Designing a nanobody against the Ig-like domain of Semaphorin-3A

This site on the Ig-like C2-type domain of mouse Semaphorin-3A poses a mixed chemical problem. A loop crowded with opposite charges lies beside strands bearing aromatic and aliphatic side chains, and a binder must accommodate both. All structures and outcomes here are computed, and none has been tested experimentally.

Target sequence: PSLEERIIYGVENSSTFLECSPKSQRALVYWQFQRRNEDRKEEIRMGDHIIRTEQGLLLRSLQKKDSGNYLCHAVEHGFMQTLLKVT

Starting nanobody: QVQLQESGGGLVQAGGSLRLSCAASRSLSKGWYMNWYRQPPGMQRELVATITSYDDTRYADSVKGRFTISRDRARNTVYLQMNSLKPEDTGVYYCNALKLSEYSNGFIQYWGQGTQVTVSS

Computed backbone of the complex, before any changes:
Amino acid sequence: PSLEERIIYGVENSSTFLECSPKSQRALVYWQFQRRNEDRKEEIRMGDHIIRTEQGLLLRSLQKKDSGNYLCHAVEHGFMQTLLKVT
Amino acid sequence: QVQLQESGGGLVQAGGSLRLSCAASRSLSKGWYMNWYRQPPGMQRELVATITSYDDTRYADSVKGRFTISRDRARNTVYLQMNSLKPEDTGVYYCNALKLSEYSNGFIQYWGQGTQVTVSS
């Protein structure tokens, strides 16, 4: 159960993909976002800008406000494992 | 600290409908994910549907197009509308509330006691 950390550099107004696929097909993936230099993590609102897929998150039309930590958590039967942290 | 109470289960013929309710003892709007799970006889508990605090929904492939998760924020209640029921939908249905910590690497979750749904052919 190891946390994977990645740095992904984005280009303004382009798209990027944050890959996170849990090994267990029964695990449910939950995402949090943490703004740079803030301690608080928040729920990510999905829509046209941020699209959840079975393999991860598609971030479209990147802006400076999208910079921060993206955390992928896999939850199954009462336990949680953080699989990914993207800076 | 949060109590979840399911209701609405019962016996129904294949092709029928049921609406399950999950009442929460307090408001769970911000940062809480509300989920429905089911446990078929002799099988592991499996996810059926989820709704986020922004009303984004997700469904297991086996129930897409037939089940709809929704919520009434004023009543602190989440619903699962189950249409076109099949015998394989039989099981105990559980309401689940999950909150990821905003300031630590943890989570809190609560489970209801479950409500039996039986679909006869």

Numbering is sequential along each chain, not by an antibody scheme. Substitutions are always in the nanobody. Each candidate is compared with its parent, the best design so far.

1. Problem: What does R58->S/Y103->T/G106->S, spanning CDR2 and CDR3, do? Solution: The modelled interaction holds about steady, and the parent stays. S58 replaces a like-charge approach to target R52 with a hydrogen bond, but gives up packing and a bond to the target V29 backbone. T103 loses the tyrosine's packing on target D39 and R40, while position 106 still only grazes target M80. Gains and losses may cancel.

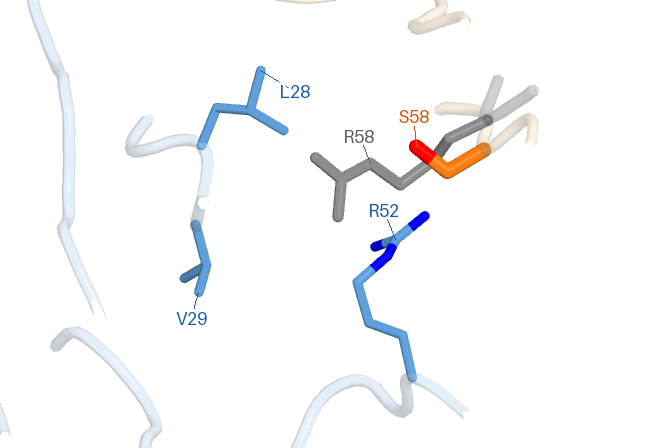
R58->S beside target L28, V29 and R52, with the old side chain gray, the new one orange and the target blue. The close-ups each come from a single predicted structure, whose polar contacts are dashed; the description keeps to bonds found in a majority of the models.

2. Problem: How does Y54->W in CDR2 fare? Solution: The modelled interaction is essentially unchanged, so Y54 remains. Both rings lie against target E43 and R45, and the larger one finds no new partner.

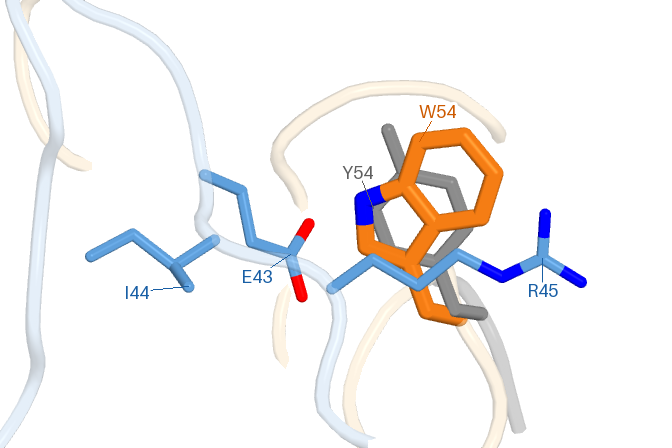
Y54->W with target E43, I44 and R45.

3. Problem: What follows from S101->I/E102->W in CDR3? Solution: The modelled interaction gets weaker, and the parent is kept. The original residues hydrogen-bond through their backbones to target Q32 and K41. The candidate has no reliable pose, so contacts cannot explain the loss.

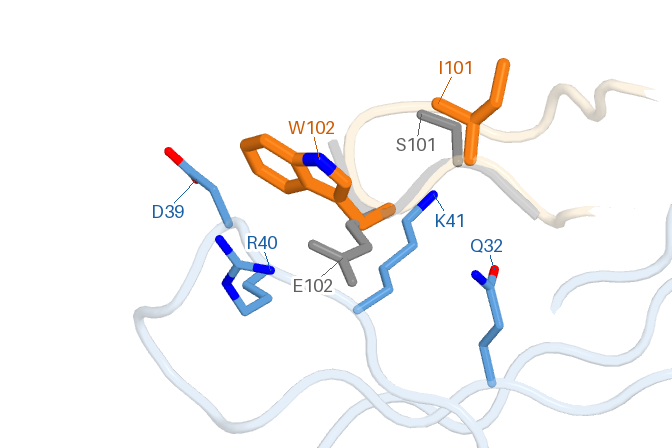
S101->I/E102->W with target Q32, D39, R40 and K41.

4. Problem: What is the effect of Y54->N/E102->Q/Y103->F? Solution: The modelled interaction weakens, and the candidate is dropped. Binder N54 still meets target R45 but no longer packs on target E43. Q102 keeps the backbone bond to target K41, and F103 packs as tyrosine did. Losing the ring at 54, or the negative charge near target R40, could be responsible.

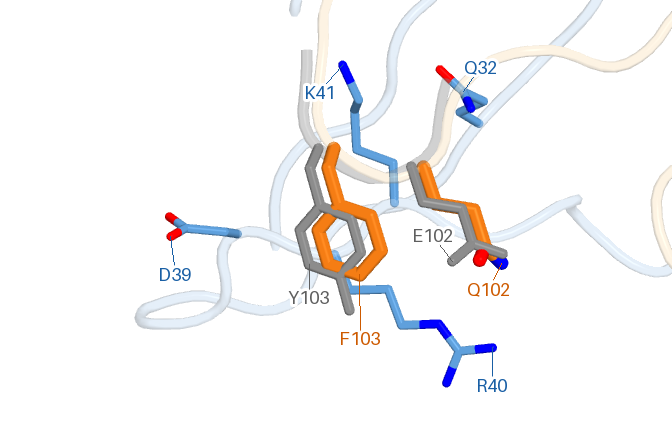
E102->Q/Y103->F with target Q32, D39, R40 and K41.

5. Problem: What happens with Y33->P/T52->D, in CDR1 and CDR2? Solution: Little changes in the modelled interaction, and the parent stands. Proline gives up packing on target Y30 and E43, and D52 brings like charge near the latter. Possibly in compensation, binder Y54 bonds to the target E43 backbone and binder N105 settles against target L71 and F79.

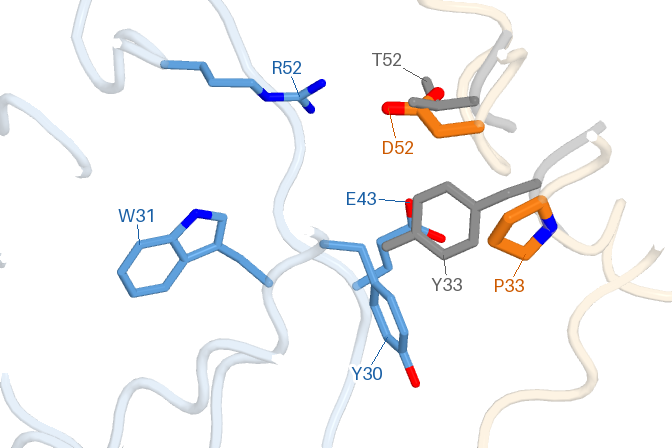
Y33->P/T52->D with target Y30, W31, E43 and R52.

6. Problem: How does CDR2 respond to S53->V/D56->E? Solution: The modelled interaction gets stronger, making this candidate the parent. Valine trades serine's hydrogen bonds to target E43 for packing, while binder Y33 and Y54 now bond to that glutamate's side chain and backbone, respectively. The longer E56 reaches the target M46 backbone. Either substitution could account for the gain.

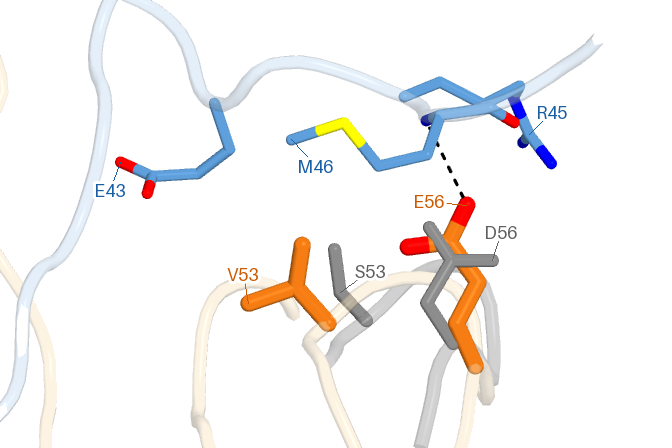
S53->V/D56->E with target E43, R45 and M46.

7. Problem: What does Y103->G/F107->L do in CDR3? Solution: It weakens the modelled interaction and is not kept. Glycine cannot pack on target D39 and R40, and the parent's salt bridge from binder E102 to target R40 disappears. Leucine retains target V75 and F79 but loses G78 and M80. Both smaller residues cover less surface, a plausible cost.

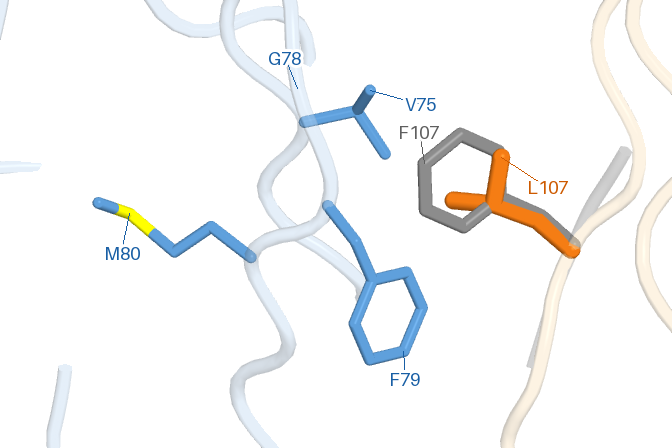
F107->L with target V75, G78, F79 and M80.

8. Problem: What comes of S101->I/N105->E, also in CDR3? Solution: The modelled interaction is weaker, leaving the parent in place. Binder I101 preserves the backbone bond to target Q32, and position 105 makes only glancing contact before and after, so contacts explain little. Isoleucine at 101 also features in candidate 3, making it a suspect, though it is never tested alone.

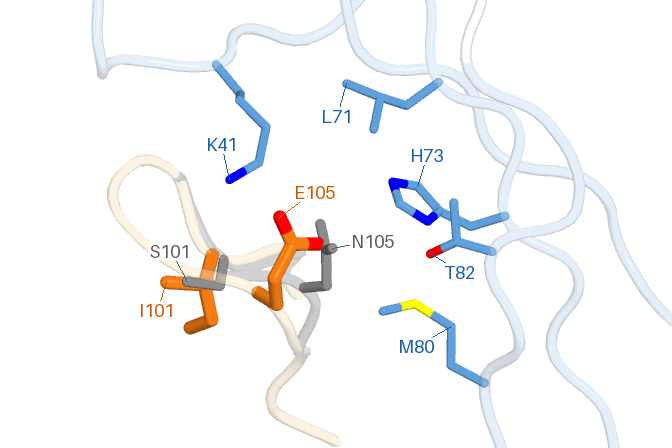
S101->I/N105->E with target K41, L71, H73, M80 and T82.

9. Problem: How does Y33->N/S101->H/E102->W fare? Solution: A stronger modelled interaction makes this the new parent. Binder N33 keeps the packing on target Y30 and the hydrogen bond to target E43 with less bulk. H101 and W102 preserve their backbone bonds, although tryptophan replaces the salt bridge to target R40 with packing. The source of the gain is unclear, but W102 is evidently tolerable here.

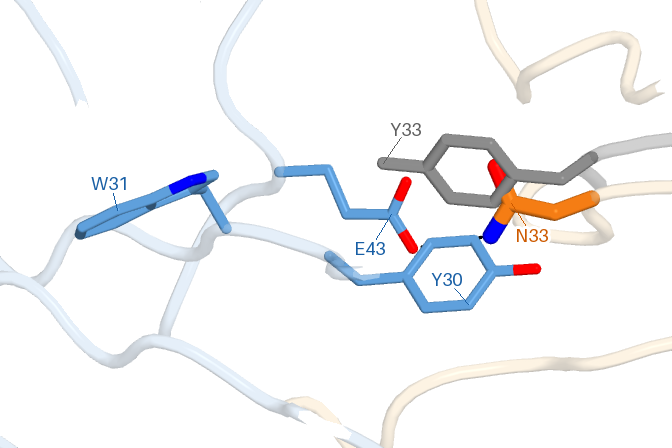
Y33->N with target Y30, W31 and E43.

10. Problem: What happens when N33->Y/V53->S restores the starting residues? Solution: The modelled interaction gets much weaker, so N33 and V53 stay. Serine regains its bonds to target E43, but tyrosine makes none, and binder Y54 and E56 lose their bonds to the target backbone. New contacts, including a salt bridge from binder E56 to target R52, apparently fail to compensate.

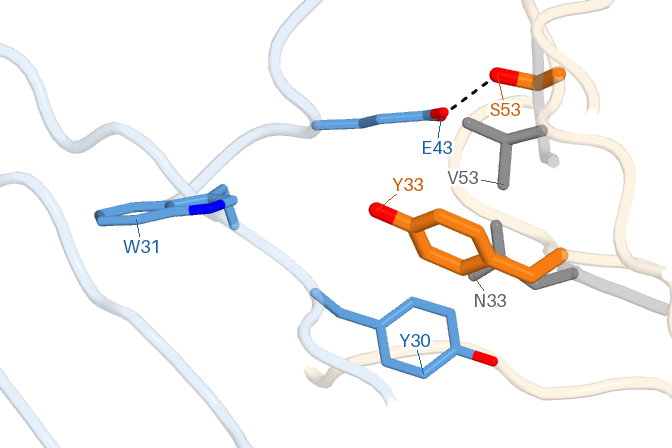
N33->Y/V53->S with target Y30, W31 and E43.

11. Problem: What does L100->I/Y103->N do in CDR3? Solution: The modelled interaction weakens sharply, and the candidate is discarded. In the parent, binder L100 nestles among target Y30, Q32, E43 and H73, while binder Y103 covers target D39 and R40. Branching nearer the backbone or losing the ring may spoil that fit, but no dependable pose emerges to show it.

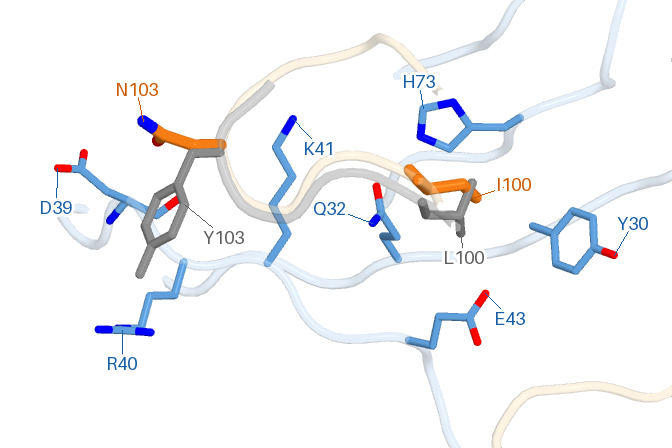
L100->I/Y103->N with target Y30, Q32, D39, R40, K41, E43 and H73.

12. Problem: What follows from Y54->K/L98->S, in CDR2 and CDR3? Solution: The modelled interaction is far weaker, and the parent remains. Binder Y54 lies along target E43, I44 and R45, where lysine might meet repulsion from the arginine. Serine would remove binder L98's nonpolar contact with target Y30 and V75. Both ideas are tentative, since the candidate's placement is uncertain.

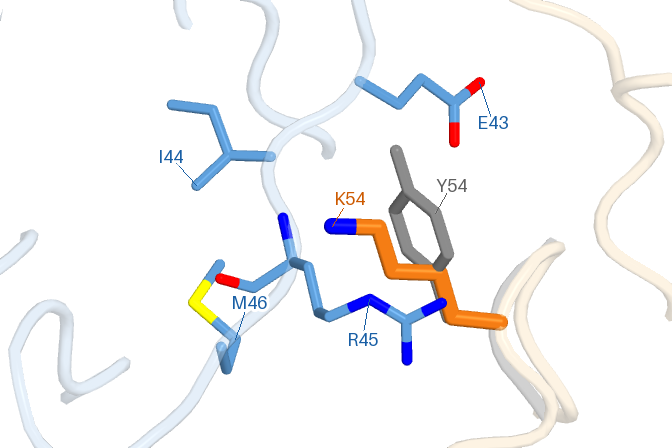
Y54->K, overlaid on the parent's pose, with target E43, I44, R45 and M46.

13. Problem: How does L98->V/Y103->E in CDR3 fare? Solution: The candidate is set aside with a much weaker modelled interaction. Valine may be too short to span target Y30 and V75, and glutamate puts an acid where tyrosine meets target D39. With no trustworthy pose, neither explanation can be checked.

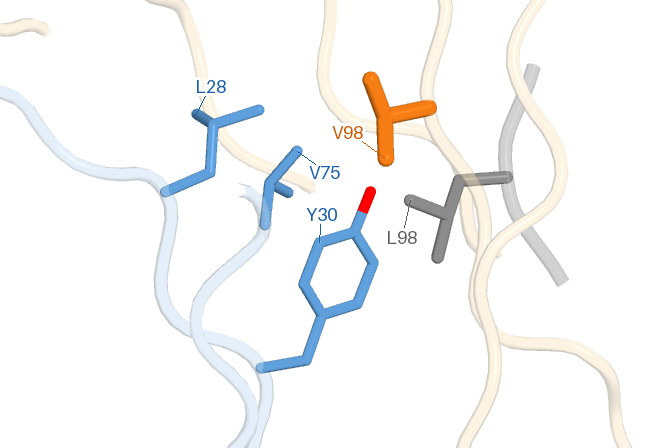
L98->V with target L28, Y30 and V75.

14. Problem: What does Y54->W do in the current parent? Solution: The modelled interaction strengthens, and W54 is carried forward. Tryptophan keeps the bond to the target E43 backbone, while its packing narrows to target R45. The broad indole may suit arginine, though the contacts alone do not explain the gain. The same substitution is neutral in candidate 2, so context matters.

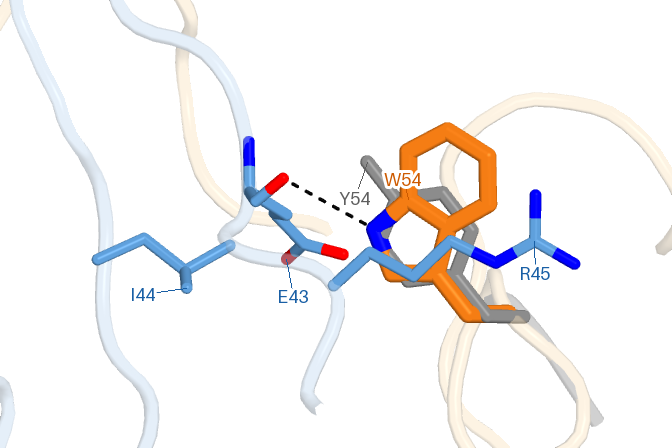
Y54->W with target E43, I44 and R45.

15. Problem: What is the effect of N33->M/L98->V? Solution: The modelled interaction becomes far weaker, and the parent is retained. Both new residues still touch target Y30, but methionine loses the hydrogen bond to target E43 and valine falls short of target V75. Binder L100 also leaves target E43. A new bond from binder W102 to that glutamate seems insufficient to offset these losses.

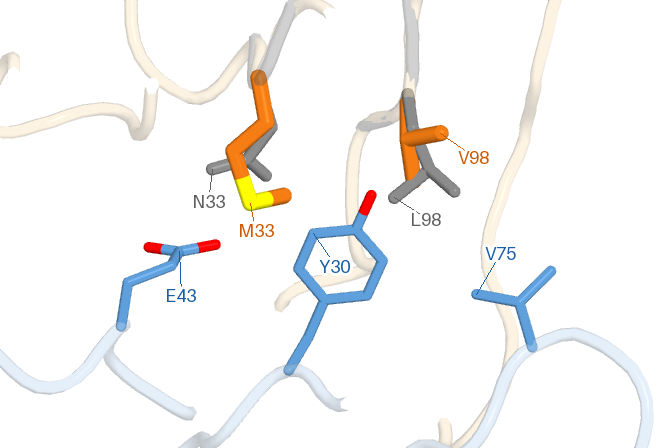
N33->M/L98->V with target Y30, E43 and V75.

16. Problem: What comes of W102->E/F107->Y in CDR3? Solution: The modelled interaction gets stronger, and both substitutions are kept. Glutamate restores the salt bridge to target R40 while retaining the backbone bond to target K41. Tyrosine still rests on target V75 and adds a hydrogen bond to the target E76 backbone. Either gain may outweigh binder N105's lost bond to target K41.

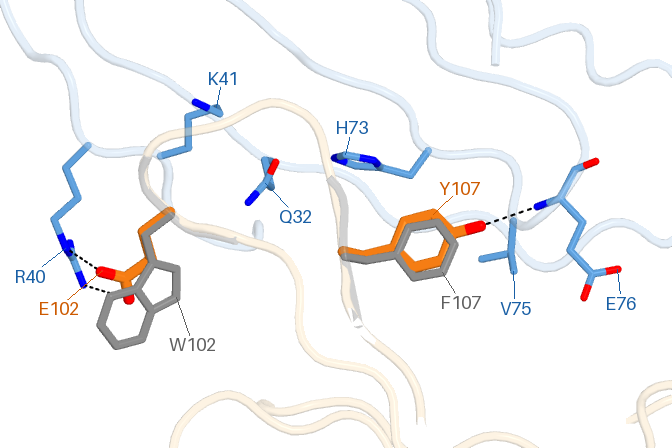
W102->E/F107->Y with target Q32, R40, K41, H73, V75 and E76.

Candidate 16 is the best overall, with a confidently predicted interface and a far stronger modelled interaction than the start. Its net changes are Y33->N/S53->V/Y54->W/D56->E/S101->H/F107->Y.

Final nanobody: QVQLQESGGGLVQAGGSLRLSCAASRSLSKGWNMNWYRQPPGMQRELVATITVWDETRYADSVKGRFTISRDRARNTVYLQMNSLKPEDTGVYYCNALKLHEYSNGYIQYWGQGTQVTVSS

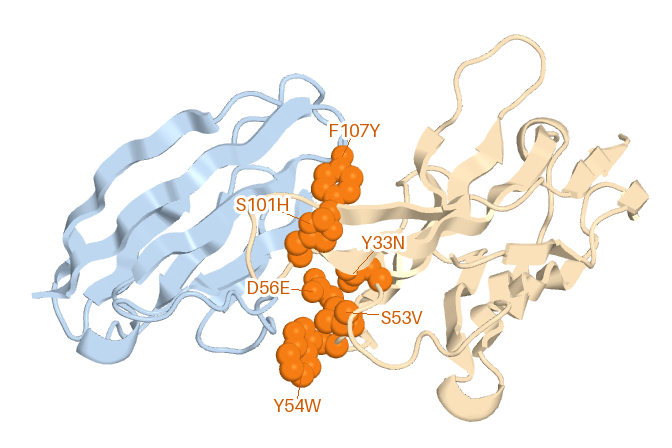
The final complex, with the target pale blue, the nanobody pale orange and side chains that differ from the start as orange spheres.

For this target, the predictions favor a nonpolar center with well-placed polar contacts around it. Leucines at binder 98 and 100 cover target Y30, V75 and H73, while the backbone of binder 101, 102 and 104 bonds to target Q32 and K41. Around target E43, the favored set is a compact hydrogen-bonding asparagine at binder 33, valine at 53 and tryptophan at 54, which also covers target R45. Glutamates at binder 56 and 102 pair with target R52 and R40, and tyrosines at binder 103 and 107 meet target D39 and R40, and V75 and E76, respectively.

The predictions disfavor shortening or reshaping the binder's central leucines, removing the rings at 54 or 107, and placing isoleucine at 101. These cautions all come from combined substitutions, and only W54 has a predicted benefit shown in isolation.